Interviewer: The target is a carboxypeptidase regulatory-like domain-containing protein from an unclassified Bordetella, possibly just one domain of it: MKKPSGRMAGTVAAMALAVAGFMTTAYAQTDGLPTIYSRGQISYTSGGVGQDEEQAFEREAPNWPLALQFSGVGGEFIADVHVSIIKRDGTKVLEAVSQGPFMLVKLPPGAYTLHVAYKHQEQQKNVNISGHASAAFRWNVQ

The starting design is an 88-residue minibinder: SEVIAKLFKELGLSPRTIYAQILAARIEELSEATGLSLEELFDRAMGKIRKELKAIKNKEEYEEKRVEILEKLIDILEEMIEEAKKKQ

Predicted complex (target, then binder):
Amino acid sequence: MKKPSGRMAGTVAAMALAVAGFMTTAYAQTDGLPTIYSRGQISYTSGGVGQDEEQAFEREAPNWPLALQFSGVGGEFIADVHVSIIKRDGTKVLEAVSQGPFMLVKLPPGAYTLHVAYKHQEQQKNVNISGHASAAFRWNVQ
Amino acid sequence: SEVIAKLFKELGLSPRTIYAQILAARIEELSEATGLSLEELFDRAMGKIRKELKAIKNKEEYEEKRVEILEKLIDILEEMIEEAKKKQ
Repeated sequence: MKKPSGRMAGTVAAMALAVAGFMTTAYAQTDGLPTIYSRGQISYTSGGVGQDEEQAFEREAPNWPLALQFSGVGGEFIADVHVSIIKRDGTKVLEAVSQGPFMLVKLPPGAYTLHVAYKHQEQQKNVNISGHASAAFRWNVQ
Repeated sequence: SEVIAKLFKELGLSPRTIYAQILAARIEELSEATGLSLEELFDRAMGKIRKELKAIKNKEEYEEKRVEILEKLIDILEEMIEEAKKKQ
């Protein structure tokens, strides 16, 4: 038997349904991508914790200059990866925290260093962006 | 299980995430410890985070807080497991 009064059970069920409906609406609003944040020539979006977001990120990734993936060594999708993107001249063009296993970034062509950290475990990679580049990062999450 | 998959769907949660894997493991462990169904335990855990869920006003706010909410739910399940083990 569910524990408390119908008010408690109804509230939990209503919130669960509202959350599901809310997630569906957000997905459809940006071709299934979450909110895109922009400043000057730089834009990014991150997600993939949401069930329908994965498809959108996979479909849209080739259309973005930079596509990043974050996972555990066992293939687990992760979030809360701290990302810094730095130009060759040392200028930091983006600092963001991933909201899922995927991050898409619009930025000018050029050479960049990607700095990423998951639970204080840091990695970096150099990329050269002329149309589309991708990078994947893995951590031991056990 | 079909119950776990339904719960992920209600949360809008991809089963490929580390959060889904941890949630499944914790709720199954709690079911074994208490003898209660997965559905009942999920309802109880969701009830404990009700105030946080009611505070969310729109989709953008949920997207921003989704990971935080999932982590809180995991913490609640872990606390419930510890309480169940103390009563044994």

Where does it sit?

Designer: All the structures and binding outcomes here are computer predictions, not measurements. The binder's loop and the start of helix 2 run along two target loops: Gly12, Ser14, Arg16 and Ile18 make backbone hydrogen bonds to target Gln51, Val49 and Phe77. Binder Arg16 and Arg66 form salt bridges with target Glu54 and Glu53, respectively.

Interviewer: The first mutant changes binder glycine 12 to glutamate and lysine 57 to glutamate. What happens?

Designer: Gly12 bonds to the backbone of target Gln51, while Lys57 has no lasting contact. The predicted effect is positive, making this the best design so far. The binder shifts, but Glu12 keeps that bond and Glu57 gains no partner, so the contacts leave the gain unexplained.

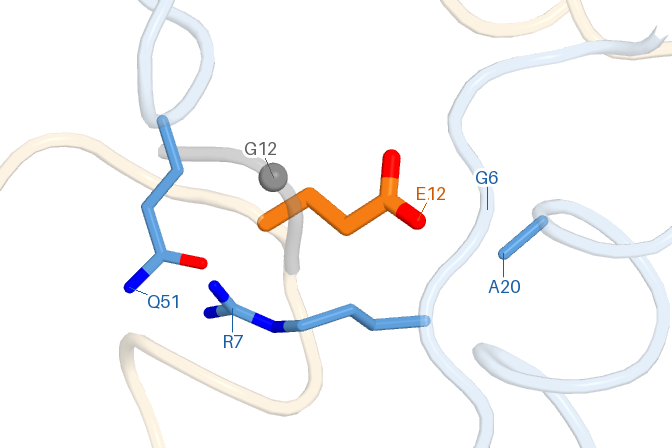
Glycine 12 to glutamate near target Ala20 and Gln51, with the old side chain gray, the new one orange and target residues blue. In every panel, a dashed line is a polar contact in that particular model; only those that persist from model to model count as bonds in the text.

Interviewer: What about phenylalanine 42 to tyrosine, leucine 53 to tyrosine and glutamate 63 to glutamine?

Designer: The first two make no stable contact, and Glu63 lies near the like-charged target Glu53. Predicted affinity falls. The pose shifts and binder Tyr19 meets target Val49, but none of the new side chains engages. Removing a possible repulsion is apparently not enough in this combination.

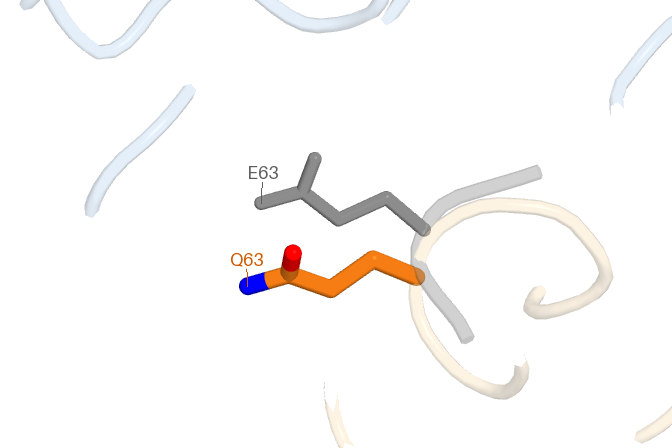
Glutamate 63 to glutamine, with the old binder overlaid on the new pose.

Interviewer: And arginine 26 to glutamine, with glutamate 57 to lysine?

Designer: Neither residue holds on to the target. The pair is strongly disfavored by the calculation, which finds no reliable placement for the binder. Lost contacts cannot account for that, though it does undo one of the swaps we kept.

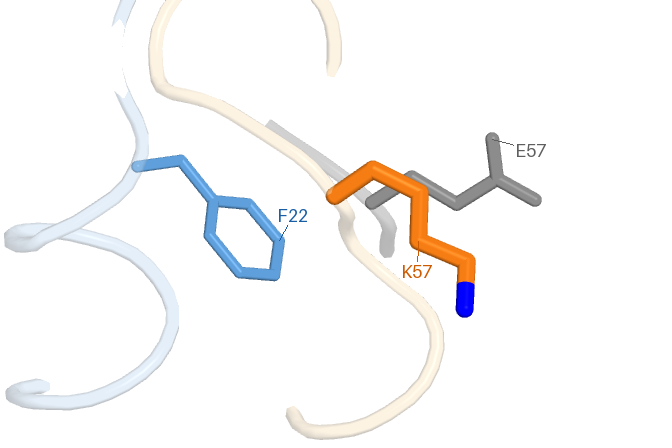
Glutamate 57 to lysine, overlaid on the earlier pose near target Phe22.

Interviewer: Suppose we change phenylalanine 8 to isoleucine, isoleucine 56 to phenylalanine and arginine 66 to histidine.

Designer: Phe8 grazes target Gln51, Ile56 has no regular partner, and Arg66 lies against target Val49 and Gly50 while pairing with Glu53. This is predicted to be very damaging, leaving the pose uncertain. Histidine is shorter and mostly neutral, so it probably cannot replace the salt bridge, although the other swaps may contribute.

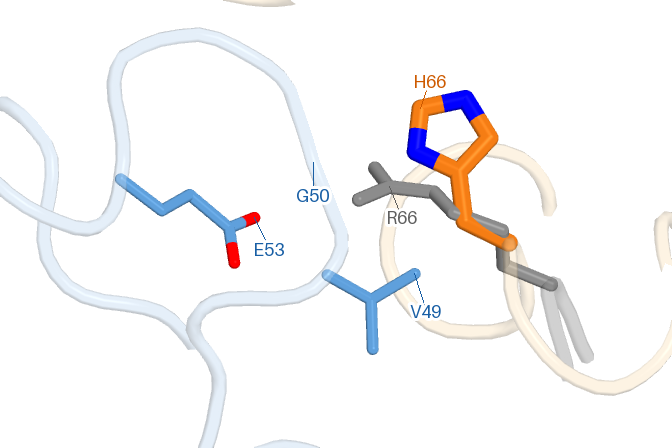
Arginine 66 to histidine, overlaid on the earlier pose beside target Val49, Gly50 and Glu53.

Interviewer: How about methionine 46 to glutamate, glutamate 64 to serine and leucine 70 to valine?

Designer: Met46 has no stable contact, Glu64 hydrogen-bonds to target Tyr37, and Leu70 brushes target Val49. The mutant is predicted to impair binding. Glu46 and Ser64 only skim target Ala14 and Gln99, and Val70 loses touch. The shifted binder gains some hydrogen bonds but loses the Tyr37 bond and its Arg66 salt bridge, which may matter more.

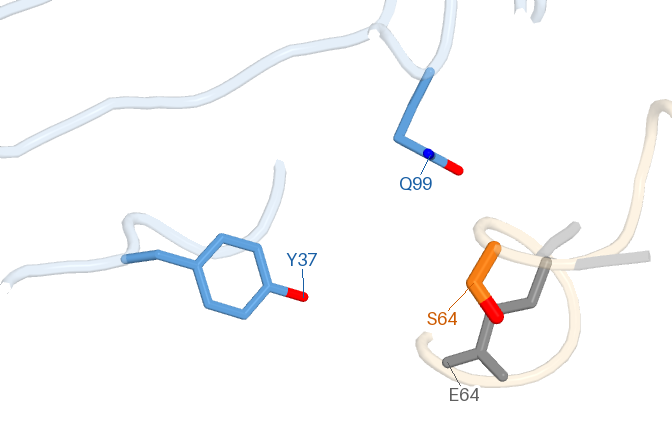
Glutamate 64 to serine, with target Tyr37 and Gln99.

Interviewer: What comes of arginine 16 to lysine, lysine 54 to glutamate and asparagine 58 to serine?

Designer: Arg16 pairs with target Glu54 and both rests on and backbone-bonds to target Phe77. Binder Lys54 has no lasting contact, and Asn58 grazes target Val19. Predicted affinity rises, and all three swaps enter the best design so far. In a shifted pose, Lys16 keeps arginine's interactions and also packs against target Glu54, while the other two sit free. Lysine may fit more snugly, but the credit cannot be divided.

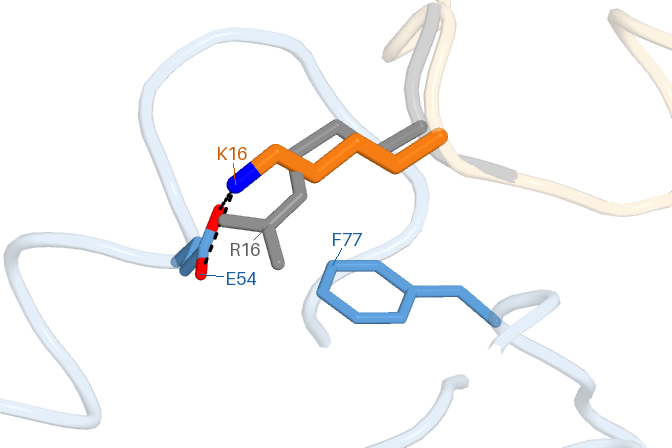
Arginine 16 to lysine with target Glu54 and Phe77, the old binder overlaid on the new pose.

Interviewer: Take phenylalanine 8 to threonine and threonine 17 to valine.

Designer: Phe8 lightly touches target Gln51, and Thr17 nestles against target Val49 and Phe77. The predicted effect is strongly negative, with no convincing pose. Valine has threonine's shape but no hydroxyl, which could matter to the loop. Losing the phenylalanine ring might also loosen the binder's fold.

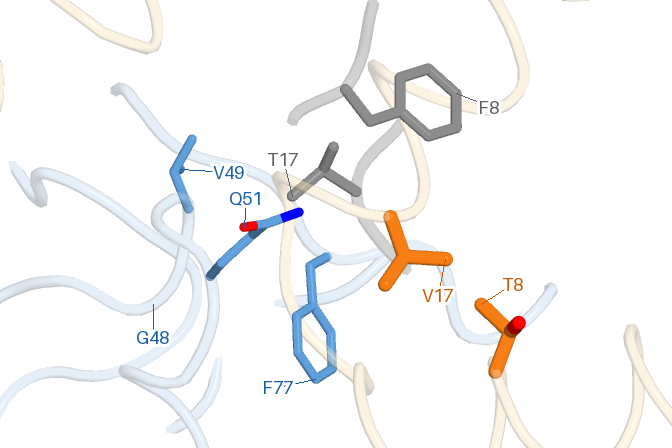
Threonine 17 to valine and phenylalanine 8 to threonine, overlaid on the earlier pose near target Val49, Gln51 and Phe77.

Interviewer: And glutamate 12 to glycine, isoleucine 56 to leucine and glutamate 57 to lysine?

Designer: Only Glu12 has a steady contact, its backbone bond to target Gln51. Predicted affinity falls sharply, and the binder's placement becomes unreliable. The contacts offer no explanation, but this is another poor result involving Lys57.

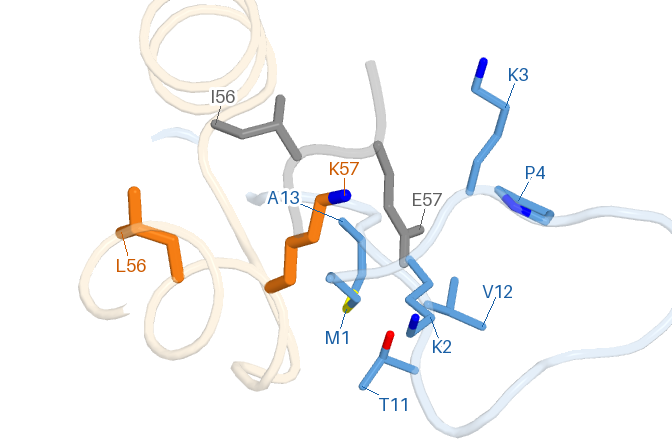
Glutamate 57 to lysine and isoleucine 56 to leucine, overlaid on the earlier pose near target Lys2, Lys3 and Val12.

Interviewer: What about glutamate 64 to aspartate and leucine 70 to glutamine?

Designer: Glu64 skims target Tyr37 and Gln99, and Leu70 skims target Val49. The calculation heavily disfavors the pair and settles on no dependable pose. Such light contacts hardly explain that. Aspartate suits helices less well and glutamine is polar, so helix 4 itself may suffer.

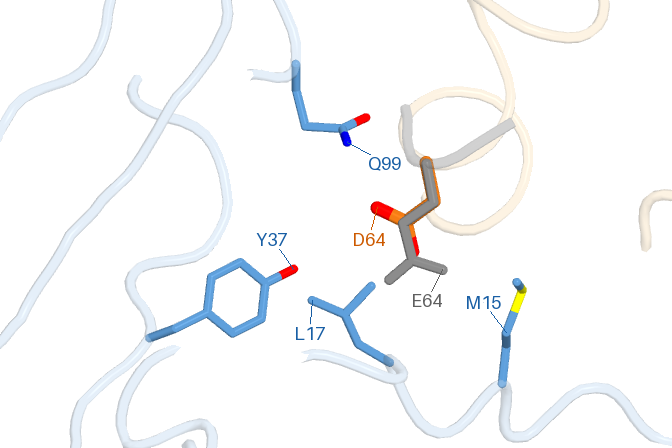
Glutamate 64 to aspartate, overlaid on the earlier pose near target Tyr37 and Gln99.

Interviewer: Consider glutamate 12 to leucine, serine 14 to glycine and arginine 66 to isoleucine.

Designer: Glu12 and Ser14 bond to the backbones of target Gln51 and Val49, and Arg66 contacts target Val49 and Glu53. These swaps are predicted to impair binding severely. The binder docks differently, with Leu12 against target Phe22, Thr25 and Gln29, Gly14 grazing target Asn63, and Ile66 disengaged. A floppier loop and a missing salt bridge plausibly release it from the original site.

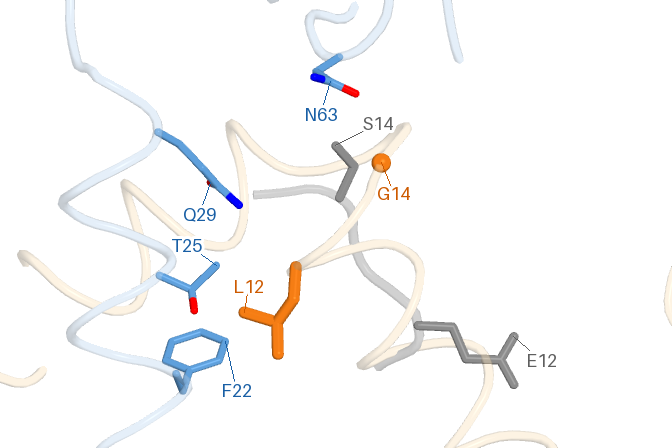
Glutamate 12 to leucine and serine 14 to glycine with target Phe22, Thr25, Gln29 and Asn63, the old binder overlaid on the new pose.

Interviewer: And leucine 13 to serine, with glutamate 57 to isoleucine?

Designer: Leu13 brushes target Val49 and Gln51, while Glu57 has no fixed partner. The mutant is predicted to be highly damaging, and no clear pose emerges. Leucine may brace the binding loop, or the charge at 57 may matter indirectly.

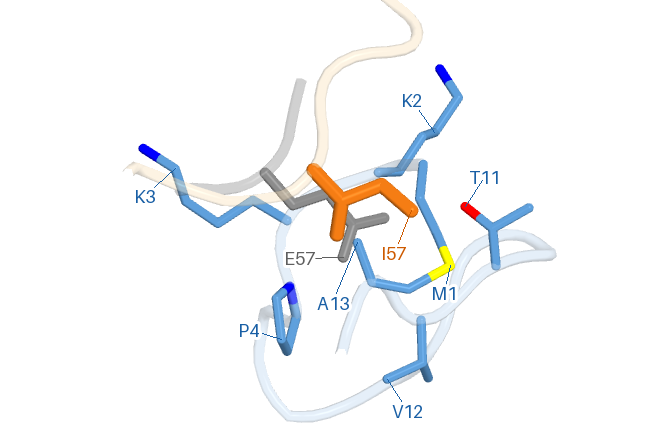
Glutamate 57 to isoleucine, overlaid on the earlier pose near target Lys2, Lys3 and Val12.

Interviewer: What happens with glutamate 12 to glycine and isoleucine 22 to glutamine?

Designer: Glu12 has its backbone bond to target Gln51, and Ile22 has no stable contact. The pair is favored by the calculation and becomes the best design so far. Gly12 keeps the bond, and Gln22 stays free. Elsewhere, binder Tyr19 bonds to the backbone of target Ala79, Arg50 packs against target Thr11, and Ile56 against target Phe22. Binder Glu63 also leaves target Glu53. The benefit seems to come indirectly, through a broader interface.

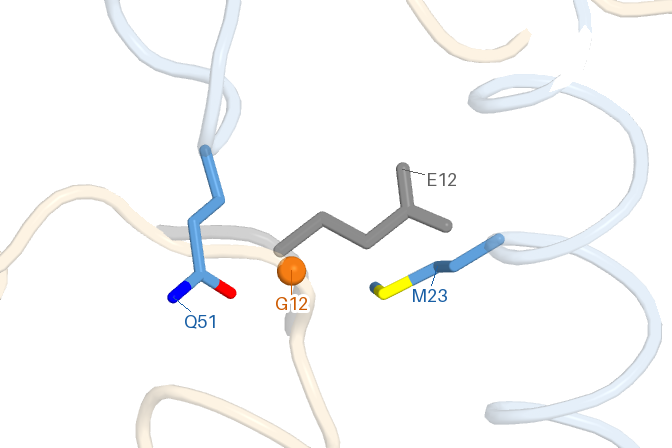
Glutamate 12 to glycine with target Met23 and Gln51, the old binder overlaid on the new pose.

Interviewer: How about isoleucine 18 to methionine and glutamate 63 to arginine?

Designer: Ile18 backbone-bonds to target Phe77 and rests on target Ile78 and Val141. Glu63 now lies against target Pro34 and hydrogen-bonds to Thr35. Predicted affinity falls steeply. Met18 keeps its contacts and adds target Glu76, while Arg63 pairs with target Glu53. However, the Thr35 bonds disappear, along with the recent gains at binder Tyr19, Arg50 and Ile56, probably a poor trade.

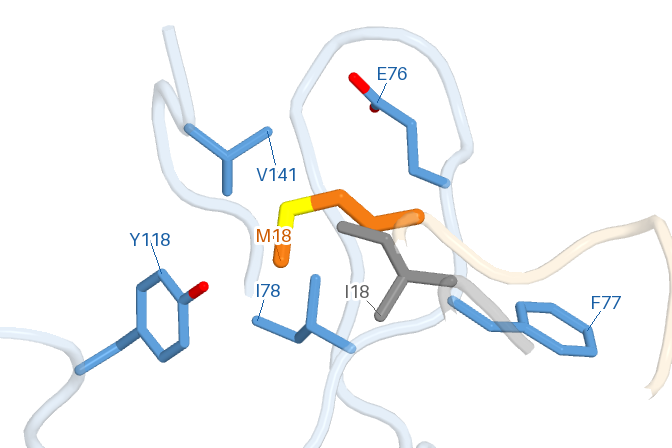
Isoleucine 18 to methionine, with target Glu76, Phe77, Ile78 and Val141.

Interviewer: Then aspartate 43 to proline, glutamate 54 to aspartate and arginine 66 to lysine?

Designer: Asp43 packs against target Val12, binder Glu54 sits free, and Arg66 contacts target Val49 and Glu53. The predicted effect is markedly negative. The pose shifts, Pro43 and Asp54 have no partners, and Lys66 keeps Val49 but loses the salt bridge. Lysine may lack the reach, and proline may distort helix 3.

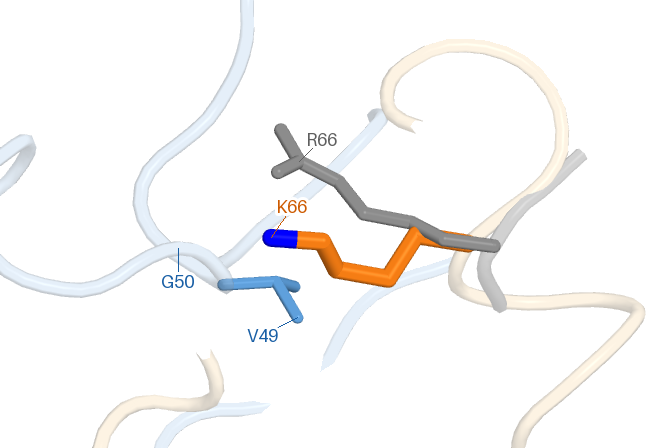
Arginine 66 to lysine with target Val49 and Gly50, the old binder overlaid on the new pose.

Interviewer: What about arginine 50 to glutamate, together with glutamate 63 to arginine?

Designer: Arg50 rests on target Thr11 and Met15, though near the positive Lys3, and Glu63 holds target Pro34 and Thr35. This mutant is disfavored by the calculation. Glu50 disengages, Arg63 again turns to target Glu53, and packing on target Val12, Val19 and Phe22 is lost. Better charge matching apparently fails to repay that loss.

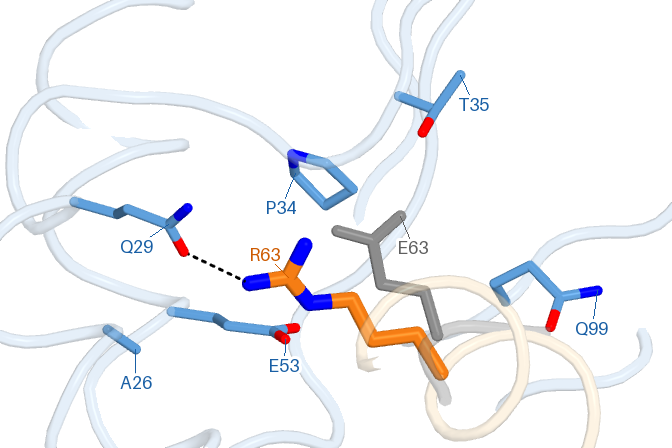
Glutamate 63 to arginine, with target Pro34, Thr35 and Glu53.

Interviewer: And phenylalanine 8 to leucine, serine 14 to threonine and glutamate 63 to alanine?

Designer: Phe8 grazes target Gln51, Ser14 backbone-bonds to target Val49, and Glu63 bonds to target Thr35. A large fall in affinity is predicted. Thr14 adds hydrogen bonds along target Val49 to Gln51 and packs against Phe77, but Leu8 loses touch and Ala63 only skims target Glu53. The binder slips off target Thr11 and Val12, perhaps because alanine cannot hold Thr35.

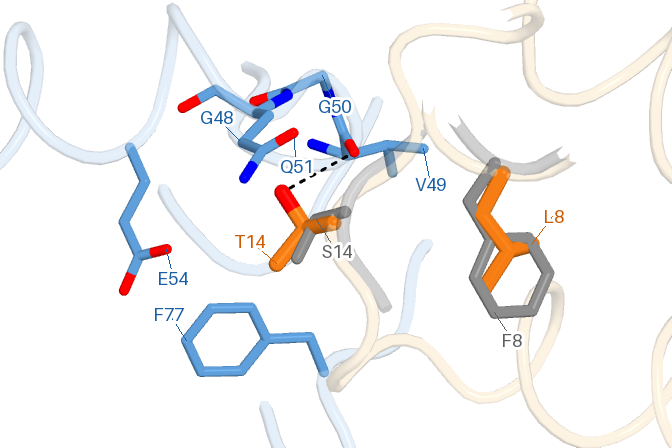
Serine 14 to threonine and phenylalanine 8 to leucine near target Val49, Gln51 and Phe77, the old binder overlaid on the new pose.

Interviewer: Suppose we change lysine 51 to tyrosine and valine 67 to lysine.

Designer: Lys51 has no lasting contact, and Val67 sits on target Ala79. The swaps are predicted to impair binding. Tyr51 finds no partner, while Lys67 keeps Ala79 and pairs with target Asp80. The accompanying shift costs binder Tyr19 its hydrogen bond and breaks packing on target Thr11 and Val12, which likely outweighs the new contacts.

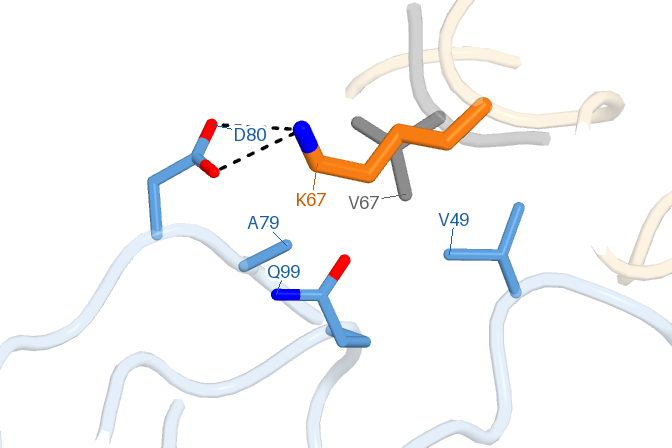
Valine 67 to lysine, with target Ala79 and Asp80.

Interviewer: What of leucine 13 to arginine, lysine 51 to histidine and tyrosine 62 to phenylalanine?

Designer: Leu13 brushes target Val49 and Gln51, Lys51 sits free, and Tyr62 lies on target Phe22 and Met23. The combination is predicted to be very damaging, with no trustworthy pose. Phenylalanine preserves the ring, so suspicion leans toward replacing Leu13, though no swap is isolated.

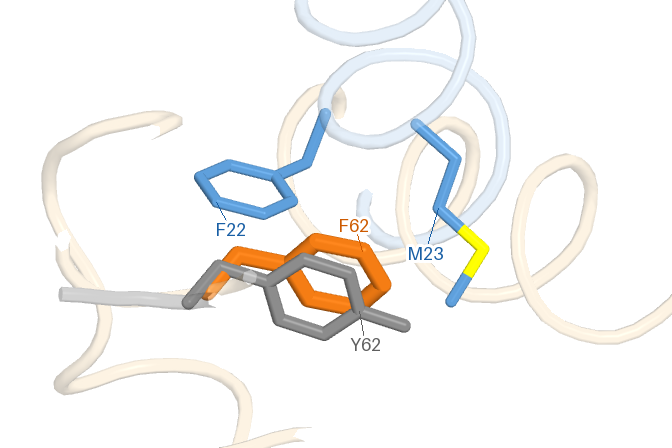
Tyrosine 62 to phenylalanine, overlaid on the earlier pose beside target Phe22 and Met23.

Interviewer: Which design comes out best overall?

Designer: The one carrying Lys16, Gln22, Glu54, Glu57 and Ser58, with Gly12 restored. It has a confidently modelled interface and is predicted to bind far better than the start: SEVIAKLFKELGLSPKTIYAQQLAARIEELSEATGLSLEELFDRAMGKIRKELEAIESKEEYEEKRVEILEKLIDILEEMIEEAKKKQ

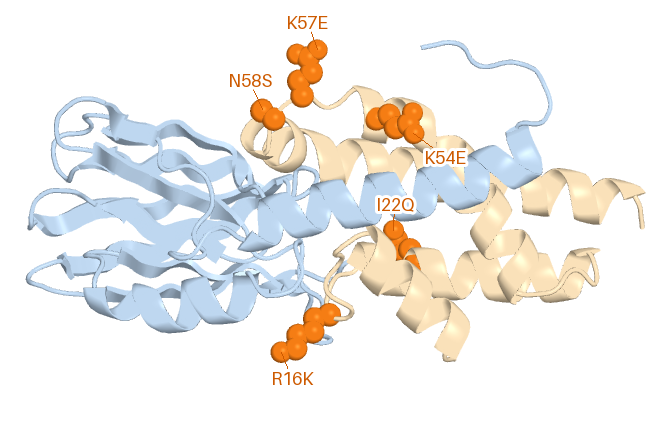
The final complex, with the target pale blue, the binder pale orange and side chains that differ from the start as orange spheres.

Interviewer: So what does this target want from a binder?

Designer: The predictions favor backbone pairing from binder positions 12, 14, 16 and 18 to target Gln51, Val49 and Phe77, with Thr17, Ile18 and Tyr19 packed alongside. They favor positive side chains facing target Glu54 and Glu53: lysine at 16 and arginine at 66. Beyond that, binder Asp43, Arg50, Leu53, Ile56 and Tyr62 cover the target's largely nonpolar helix from Thr11 to Met23, while glutamates at 60, 63 and 64 hydrogen-bond to target Thr35 and Tyr37.

They argue against replacing binder Phe8, Leu13, Glu57 or Arg66, although those swaps always come with others. Above all, they disfavor gaining a salt bridge at the expense of packing and hydrogen bonds across the wider interface.